Fitting a nanobody to a bacterial stress responsive alpha-beta barrel domain protein

The chemical problem at this site was to cover exposed hydrophobic groups without stranding the charges beside them. The target, a bacterial stress responsive alpha-beta barrel domain protein, presented a helical surface that ran from mixed acidic and basic residues into aliphatic ones, next to a tryptophan-bearing loop and a strand.

Target sequence: MFVHTVFFWLKHPENQADRDALRAGLESLKGINDITTAYIGVPADTRRPVIDHSYDFSLTFVFGDKDAHDRYQIHPVHLEFVSECSHLWERVQVYDAVS

Starting nanobody: QVQLQESGGGLVQAGGSLRLSCAASGRTSSIHVTGWFRQAPGKEREFVAAISLDSRGTNYADSVKGRFTISRDNAKNTVYLQMNSLKPEDTAVYYCAAVAYTRFNFDTLYWGQGTQVTVSS

Predicted structure:
């Protein structure tokens, strides 16, 4: 399994139109066939010093293997997402894991 | 920062061929995907092809599969689009685009200025 986890920080996190646009873009990615499991989220209401709740959106996509993830990265739906939405965020953090 | 410069556009007869080039400069080591998009007058921009510089995988729009080939020069920061069996429907401005990492793995899509391709019947 290849697990792709991404956290997004918006330039304007209080702007509801920007939040709606990024959410819609993230949801559109779920249609990419190589994704076996998909979660789009926001920070949970948990508060400990080790918890980073400063991000605005999270994405967790599970792939069968690294090759499936690499196909996702060049998929036109993913490229269109970057094209339409990358102006919305100021920071992205990626964690890729295998099991 | 990354800058992209397209070249190789022009006028060609239907059935002919052109090769487009996308030369990258600046922080080119941060580029992980390069692709081509096109826009015909009065239409929305559409995906044409992409290549991963990390995995060497390629992807093509259905309308160009078997006619177009995306590749890279292993000695240059240049990605090519070989366009064969051109049709009038391929007439458009072709844009190179690159996805680059930043210091914080921020993926940004950089665009070239575009090159006109006109296919006459």
């Amino acid at each position: 399994m290849f697990v792709h986890t991404v956290f997004f920080w918006l330039k304007h996190p209080e702007n509801q139109a920007d939040r709606d646009a990024l959410r819609a873009g993230l949801e559109s990615l779920k249609g990419i066939n190589d994704i076996t499991t998909a979660y789009i989220g926001v920070p949970a209401d948990t508060r400990r010093p080790v918890i980073d709740h400063s991000y605005d959106f999270s994405l967790t996509f599970v792939f069968g293997d690294k090759d499936a993830h690499d196909r996702y990265q060049i998929h036109p739906v993913h490229l269109e997402f970057v094209s339409e939405c990358s102006h919305l965020w100021e920071r992205v953090q990626v964690y890729d894991a295998v099991s | 920062q990354v800058q992209l410069q397209e070249s190789g556009g022009g006028l060609v007869q239907a059935g002919g061929s052109l090769r487009l080039s996308c030369a990258a400069s600046g922080r080119t080591s941060s580029i992980h995907v390069t692709g081509w998009f096109r826009q015909a007058p009065g239409k929305e921009r559409e995906f044409v092809a992409a290549i991963s510089l990390d995995s060497r995988g390629t992807n093509y729009a259905d309308s160009v599969k078997g006619r177009f080939t995306i590749s890279r020069d292993n000695a240059k920061n240049t990605v090519y689009l070989q366009m064969n069996s051109l049709k009038p429907e391929d007439t458009a401005v072709y844009y190179c685009a690159a996805v680059a990492y930043t210091r914080f793995n921020f993926d940004t899509l950089y665009w070239g200025q575009g090159t006109q391709v006109t296919v006459s019947s």

Residues are numbered sequentially along each chain, not by an antibody scheme. All structures and binding effects here were computed, and none was measured.

At the start, the nanobody's V33 and N59 lay against target I74, S55 against target D70, and framework F47 against target P76 and L79. In CDR3, F106 covered target W89 and V92, while L109 met target V82 and S83. Each trial made one or more swaps in the running best, initially this nanobody.

1. S52R+S55G+N105H+F106P decreased predicted affinity sharply. In CDR2, S52 had grazed target I74 and S55 had rested on target D70, while in CDR3, N105 and F106 had faced target V92. The variant could not be placed reliably, so its contacts were unknown. Both ends of the interface may have been disturbed, but no single swap could be blamed.

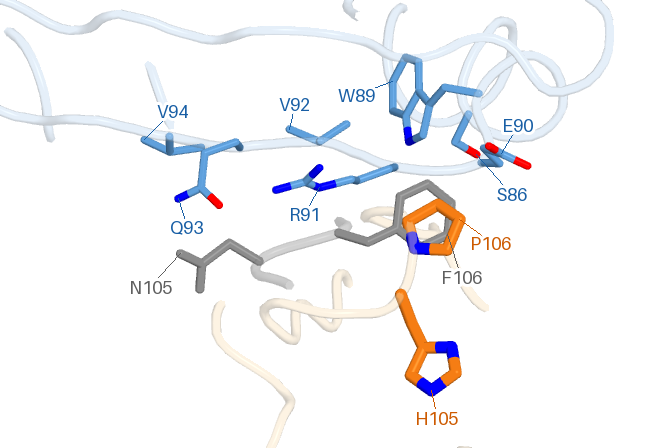
F106P+N105H near target W89, E90 and V92, with old side chains gray, new ones orange and target residues blue. Throughout, dashed lines are the polar contacts of just the one model drawn; some don't hold up in repeat predictions, and the text doesn't count them.

2. G57I increased predicted affinity and became the running best. This CDR2 glycine had only brushed target I74, whereas isoleucine lay against target D67, D70, R71 and I74. Charged residues have methylene groups too, and covering these along with I74 probably helped. The nanobody's R56 also gained a salt bridge to target D67, although S55 lost its contact and N59 lost a hydrogen bond to the target backbone.

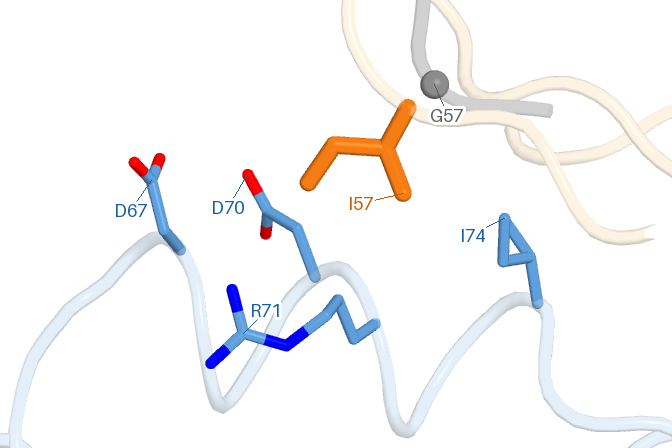
G57I with target D67, D70, R71 and I74.

3. With V99R+F106I, both in CDR3, predicted affinity decreased. Valine had scarcely reached target L79; arginine contacted target L79 and V82 and hydrogen-bonded to target Q73 and H78. I106 touched target W89 and E90 but lacked the backbone hydrogen bond to W89 that F106 made in the running best. That loss, or the cost of partly burying a charge, may have outweighed the new contacts.

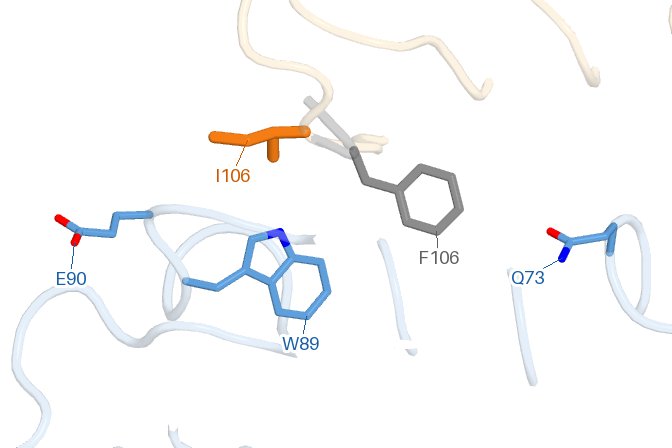
F106I with target Q73, W89 and E90.

4. I57M+T58A left predicted affinity about the same and was not kept. In CDR2, methionine retained contact with target D67 and R71 but gave up D70 and I74, while position 58 remained marginal to target I74. A flexible nonpolar side chain thus seemed tolerable at 57, at least alongside A58.

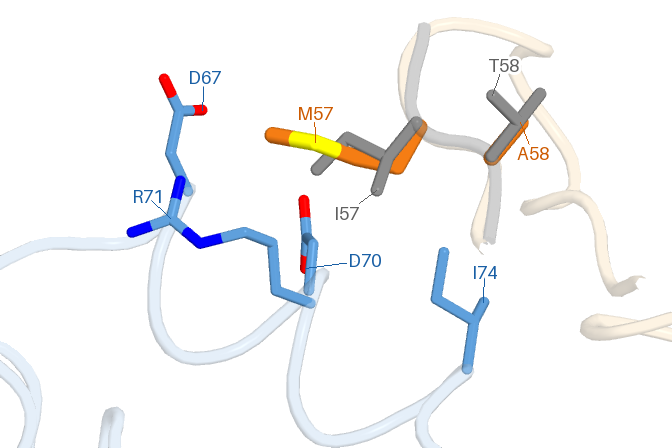
I57M+T58A with target D67, D70, R71 and I74.

5. S29D+H32T, in CDR1, increased predicted affinity, and both swaps were carried forward. Position 29 had no persistent contact with the target before or after, and threonine lost the contact that H32 had made with target Q73. The contacts did not explain this gain.

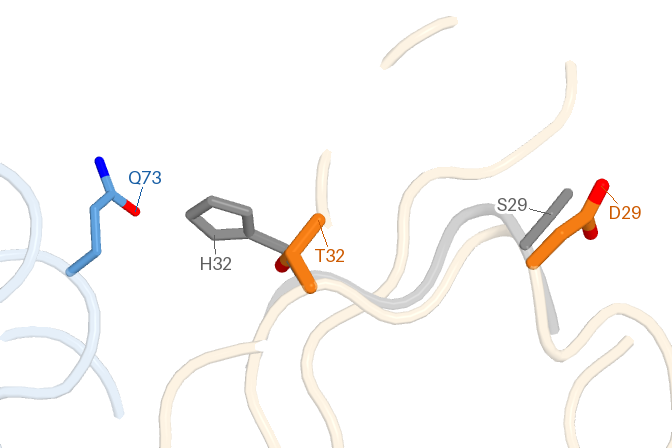
S29D+H32T with target Q73.

6. A50Y+L109H brought a large decrease in predicted affinity. A50 in CDR2 had sat just within reach of target I74 and L79, and L109 in CDR3 had rested on target S83. No dependable model of the new complex emerged. Tyrosine may have been too bulky for the space, or histidine a poor substitute for a nonpolar side chain.

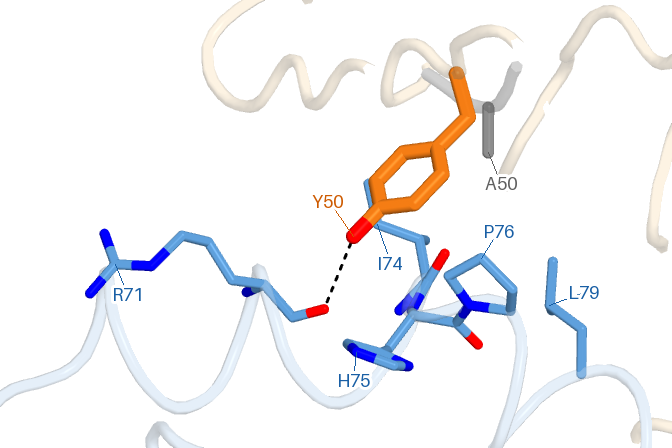
A50Y with target R71, I74, H75, P76 and L79.

7. R56Y decreased predicted affinity. The CDR2 arginine had formed a salt bridge with target D67, despite lying near the positive target K66, and tyrosine found no lasting contact. The ion pair was apparently worth more in this design than relief from the neighbouring repulsion.

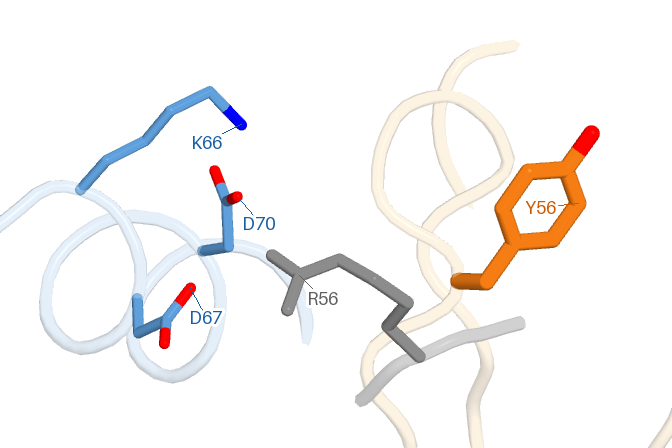
R56Y with target K66, D67 and D70.

8. After S52R+R56S, predicted affinity decreased steeply. The pair effectively moved an arginine within CDR2: the bridge from 56 to target D67 disappeared, and R52 bridged to target D70, still close to target K66. The nanobody's I57 also lost contact with target I74. One salt bridge did not seem to substitute for another, perhaps because the long side chain at 52 disturbed the surrounding fit.

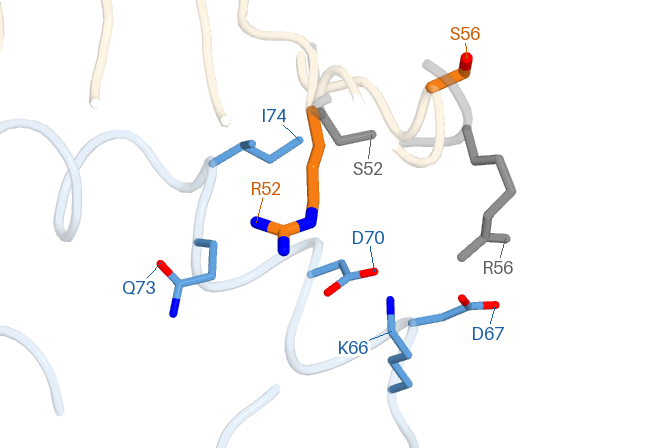
S52R+R56S with target K66, D67, D70 and I74.

9. V99L+T108V increased predicted affinity, giving a new running best. Leucine, one carbon larger than valine, extended from CDR3 onto target L79 and V82, while V108 only skimmed target V82 and S86. Elsewhere, the nanobody's F37 met target E80 and W111 hydrogen-bonded to target S83. Better coverage of the aliphatic patch by L99 was a plausible cause, although the two swaps were not separated.

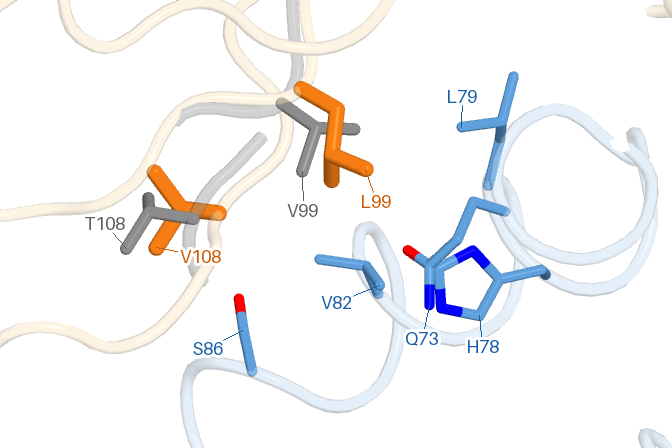
V99L+T108V with target L79, V82 and S86.

10. F106P on its own decreased predicted affinity. Phenylalanine had spanned target W89, E90 and V92, whereas proline sat farther along the strand, on target V92 and V94. The nanobody's N105 picked up packing and a hydrogen bond with target W89, but W111 lost its bond to target S83. The rearrangement apparently did not repay the loss of the aromatic ring.

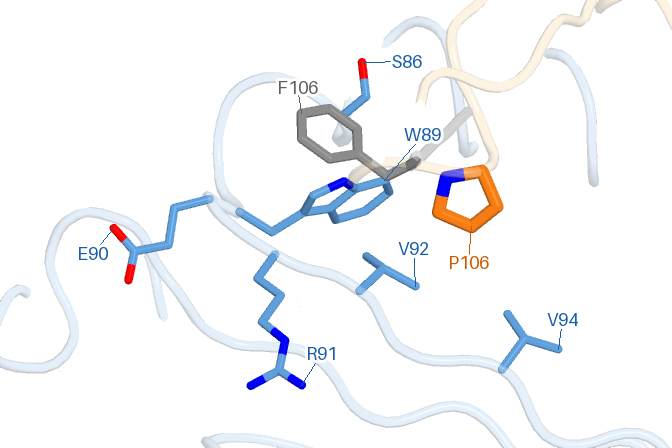
F106P with target W89, E90, V92 and V94.

11. With D107P+V108R, predicted affinity was essentially unchanged, and the running best stood. Aspartate had been peripheral, while proline brought this part of CDR3 against target W89 and V92. Arginine at 108, like valine, made only glancing contact with target V82 and S86. The added packing gave no clear net benefit.

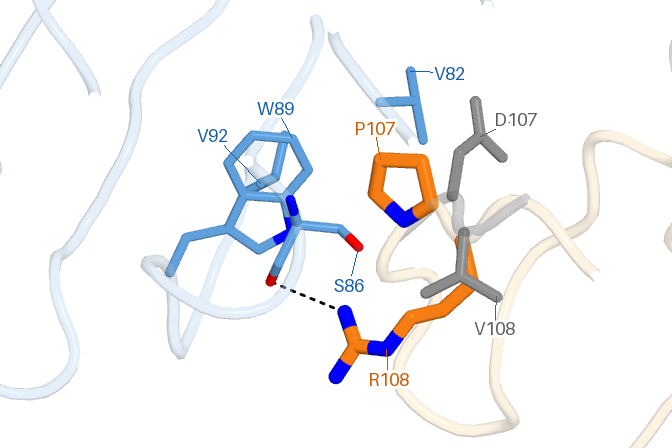
D107P+V108R with target V82, S86, W89 and V92.

12. Y101G+F106P+D107P+V108R increased predicted affinity, and all four CDR3 swaps were kept. P106 now lay on target W89 and E90, while P107 took over the contact with target V92 and made a backbone hydrogen bond to target W89. Position 101 had no stable contact in either form, and 108 stayed peripheral. Adjacent prolines restrict a backbone and glycine frees it, so together they may have allowed a better-fitting loop. Swaps that had been unfavorable or neutral worked in this combination, though none could take sole credit.

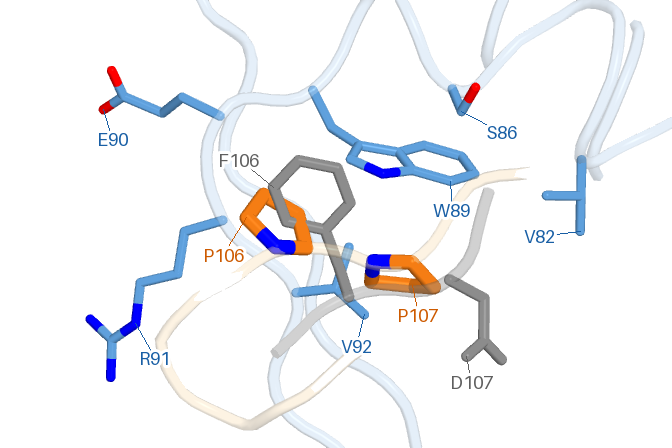
F106P+D107P with target W89, E90 and V92.

13. R56Y+L109I made no appreciable difference to predicted affinity and was not adopted. Tyrosine again gave up the salt bridge to target D67, while isoleucine in CDR3 added target V82 to the contact that leucine had made with target S83. A gain at 109 may have offset a loss at 56, or the bridge may have mattered less in this design.

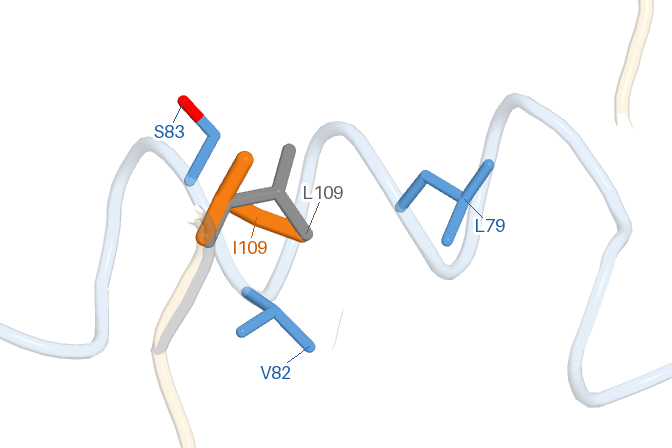
L109I with target L79, V82 and S83.

14. I57R led to a decrease in predicted affinity. Arginine still lay along target D67, D70 and R71, but it left target I74 and brought its charge close to target R71. It formed a salt bridge with target D67 as the nanobody's R56 lost its own. The likely net effect was added repulsion and poorer nonpolar contact, with no extra ion pair.

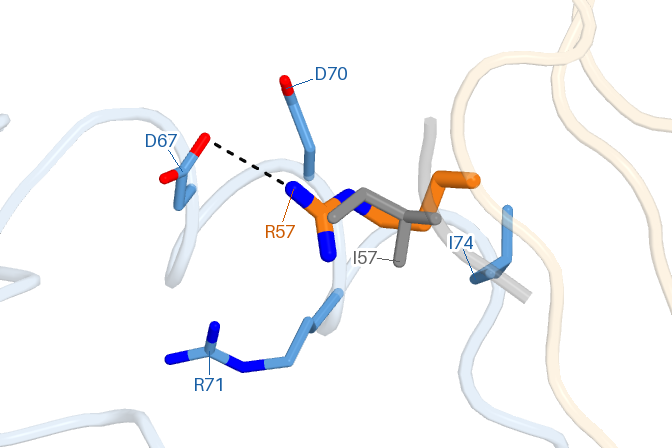
I57R with target D67, D70, R71 and I74.

15. I57W+P106D decreased predicted affinity greatly. Tryptophan kept the contacts with target D67, D70 and R71 but missed I74, and aspartate hardly reached the target W89 on which proline had rested. Since methionine had lost I74 at little apparent cost, tryptophan's bulk, a charge near target E90 or disruption of the proline pair seemed likelier causes.

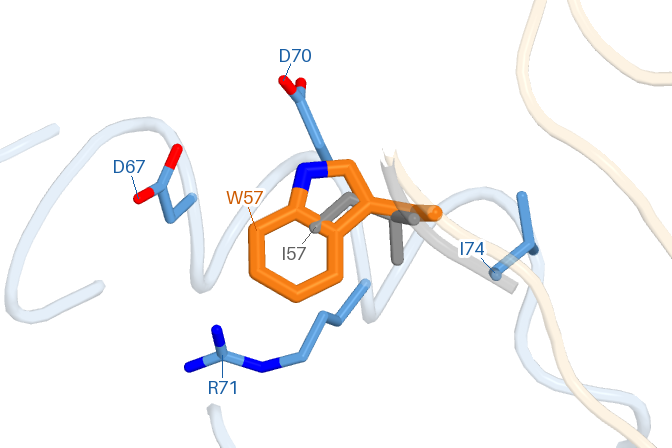
I57W with target D67, D70, R71 and I74.

16. With R56S+L99T, predicted affinity decreased. Serine lost the salt bridge to target D67, and threonine only grazed target L79, where leucine had covered both L79 and V82. Each short polar side chain withdrew a contact, and either or both could have been responsible.

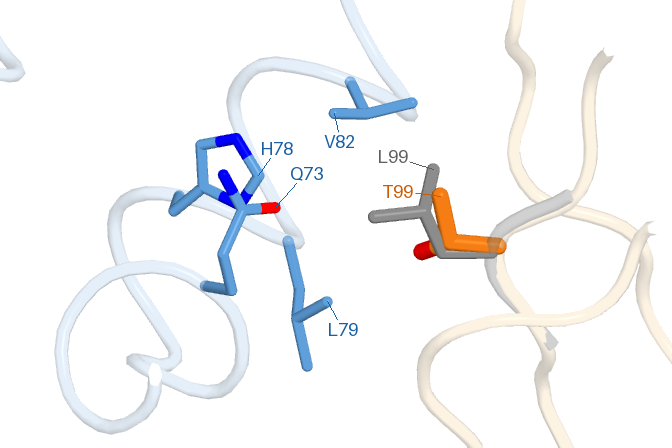
L99T with target Q73, H78, L79 and V82.

The best design overall came from trial 12, with predicted affinity far above that of the start and a confidently modelled interface. Relative to the starting nanobody, it carried S29D+H32T+G57I+V99L+Y101G+F106P+D107P+T108R.

Final nanobody: QVQLQESGGGLVQAGGSLRLSCAASGRTDSITVTGWFRQAPGKEREFVAAISLDSRITNYADSVKGRFTISRDNAKNTVYLQMNSLKPEDTAVYYCAALAGTRFNPPRLYWGQGTQVTVSS

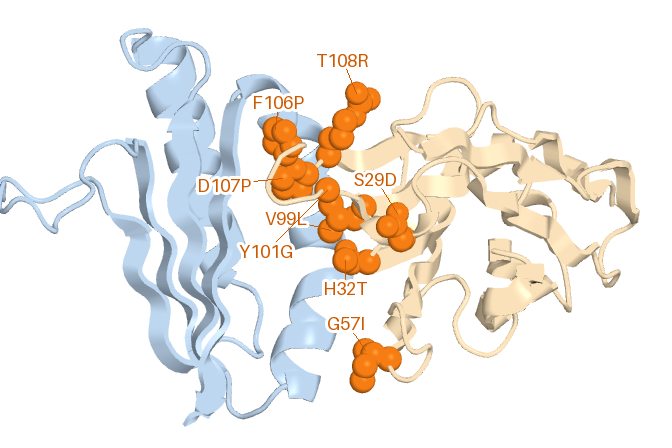
The whole final complex, with the target pale blue, the nanobody pale orange and side chains that differ from the start as orange spheres.

Against the target's helices, the predictions favored medium-sized aliphatic side chains: isoleucine at 57, across target D67, D70, R71 and I74, and leucine at 99, over target L79 and V82. Positive charge was favored at 56, paired with target D67. Against target W89, E90 and V92, they favored phenylalanine at 106 or, better, prolines at 106 and 107 accompanied by G101 and R108. The CDR1 pair D29 and T32 was also favored, without an evident contact.

The rest of the modelled interface rested on V33 and N59 at target I74, a leucine at 109 by target S83, and the framework, where F47 met target P76, F37 met target L79 and R45 bridged to target E80. The predictions disfavored arginine at 57, tyrosine alone at 56 and a lone proline at 106. They also went against designs with arginine at 52, arginine or threonine at 99, A50Y+L109H or I57W+P106D, although those swaps were seen only in combinations.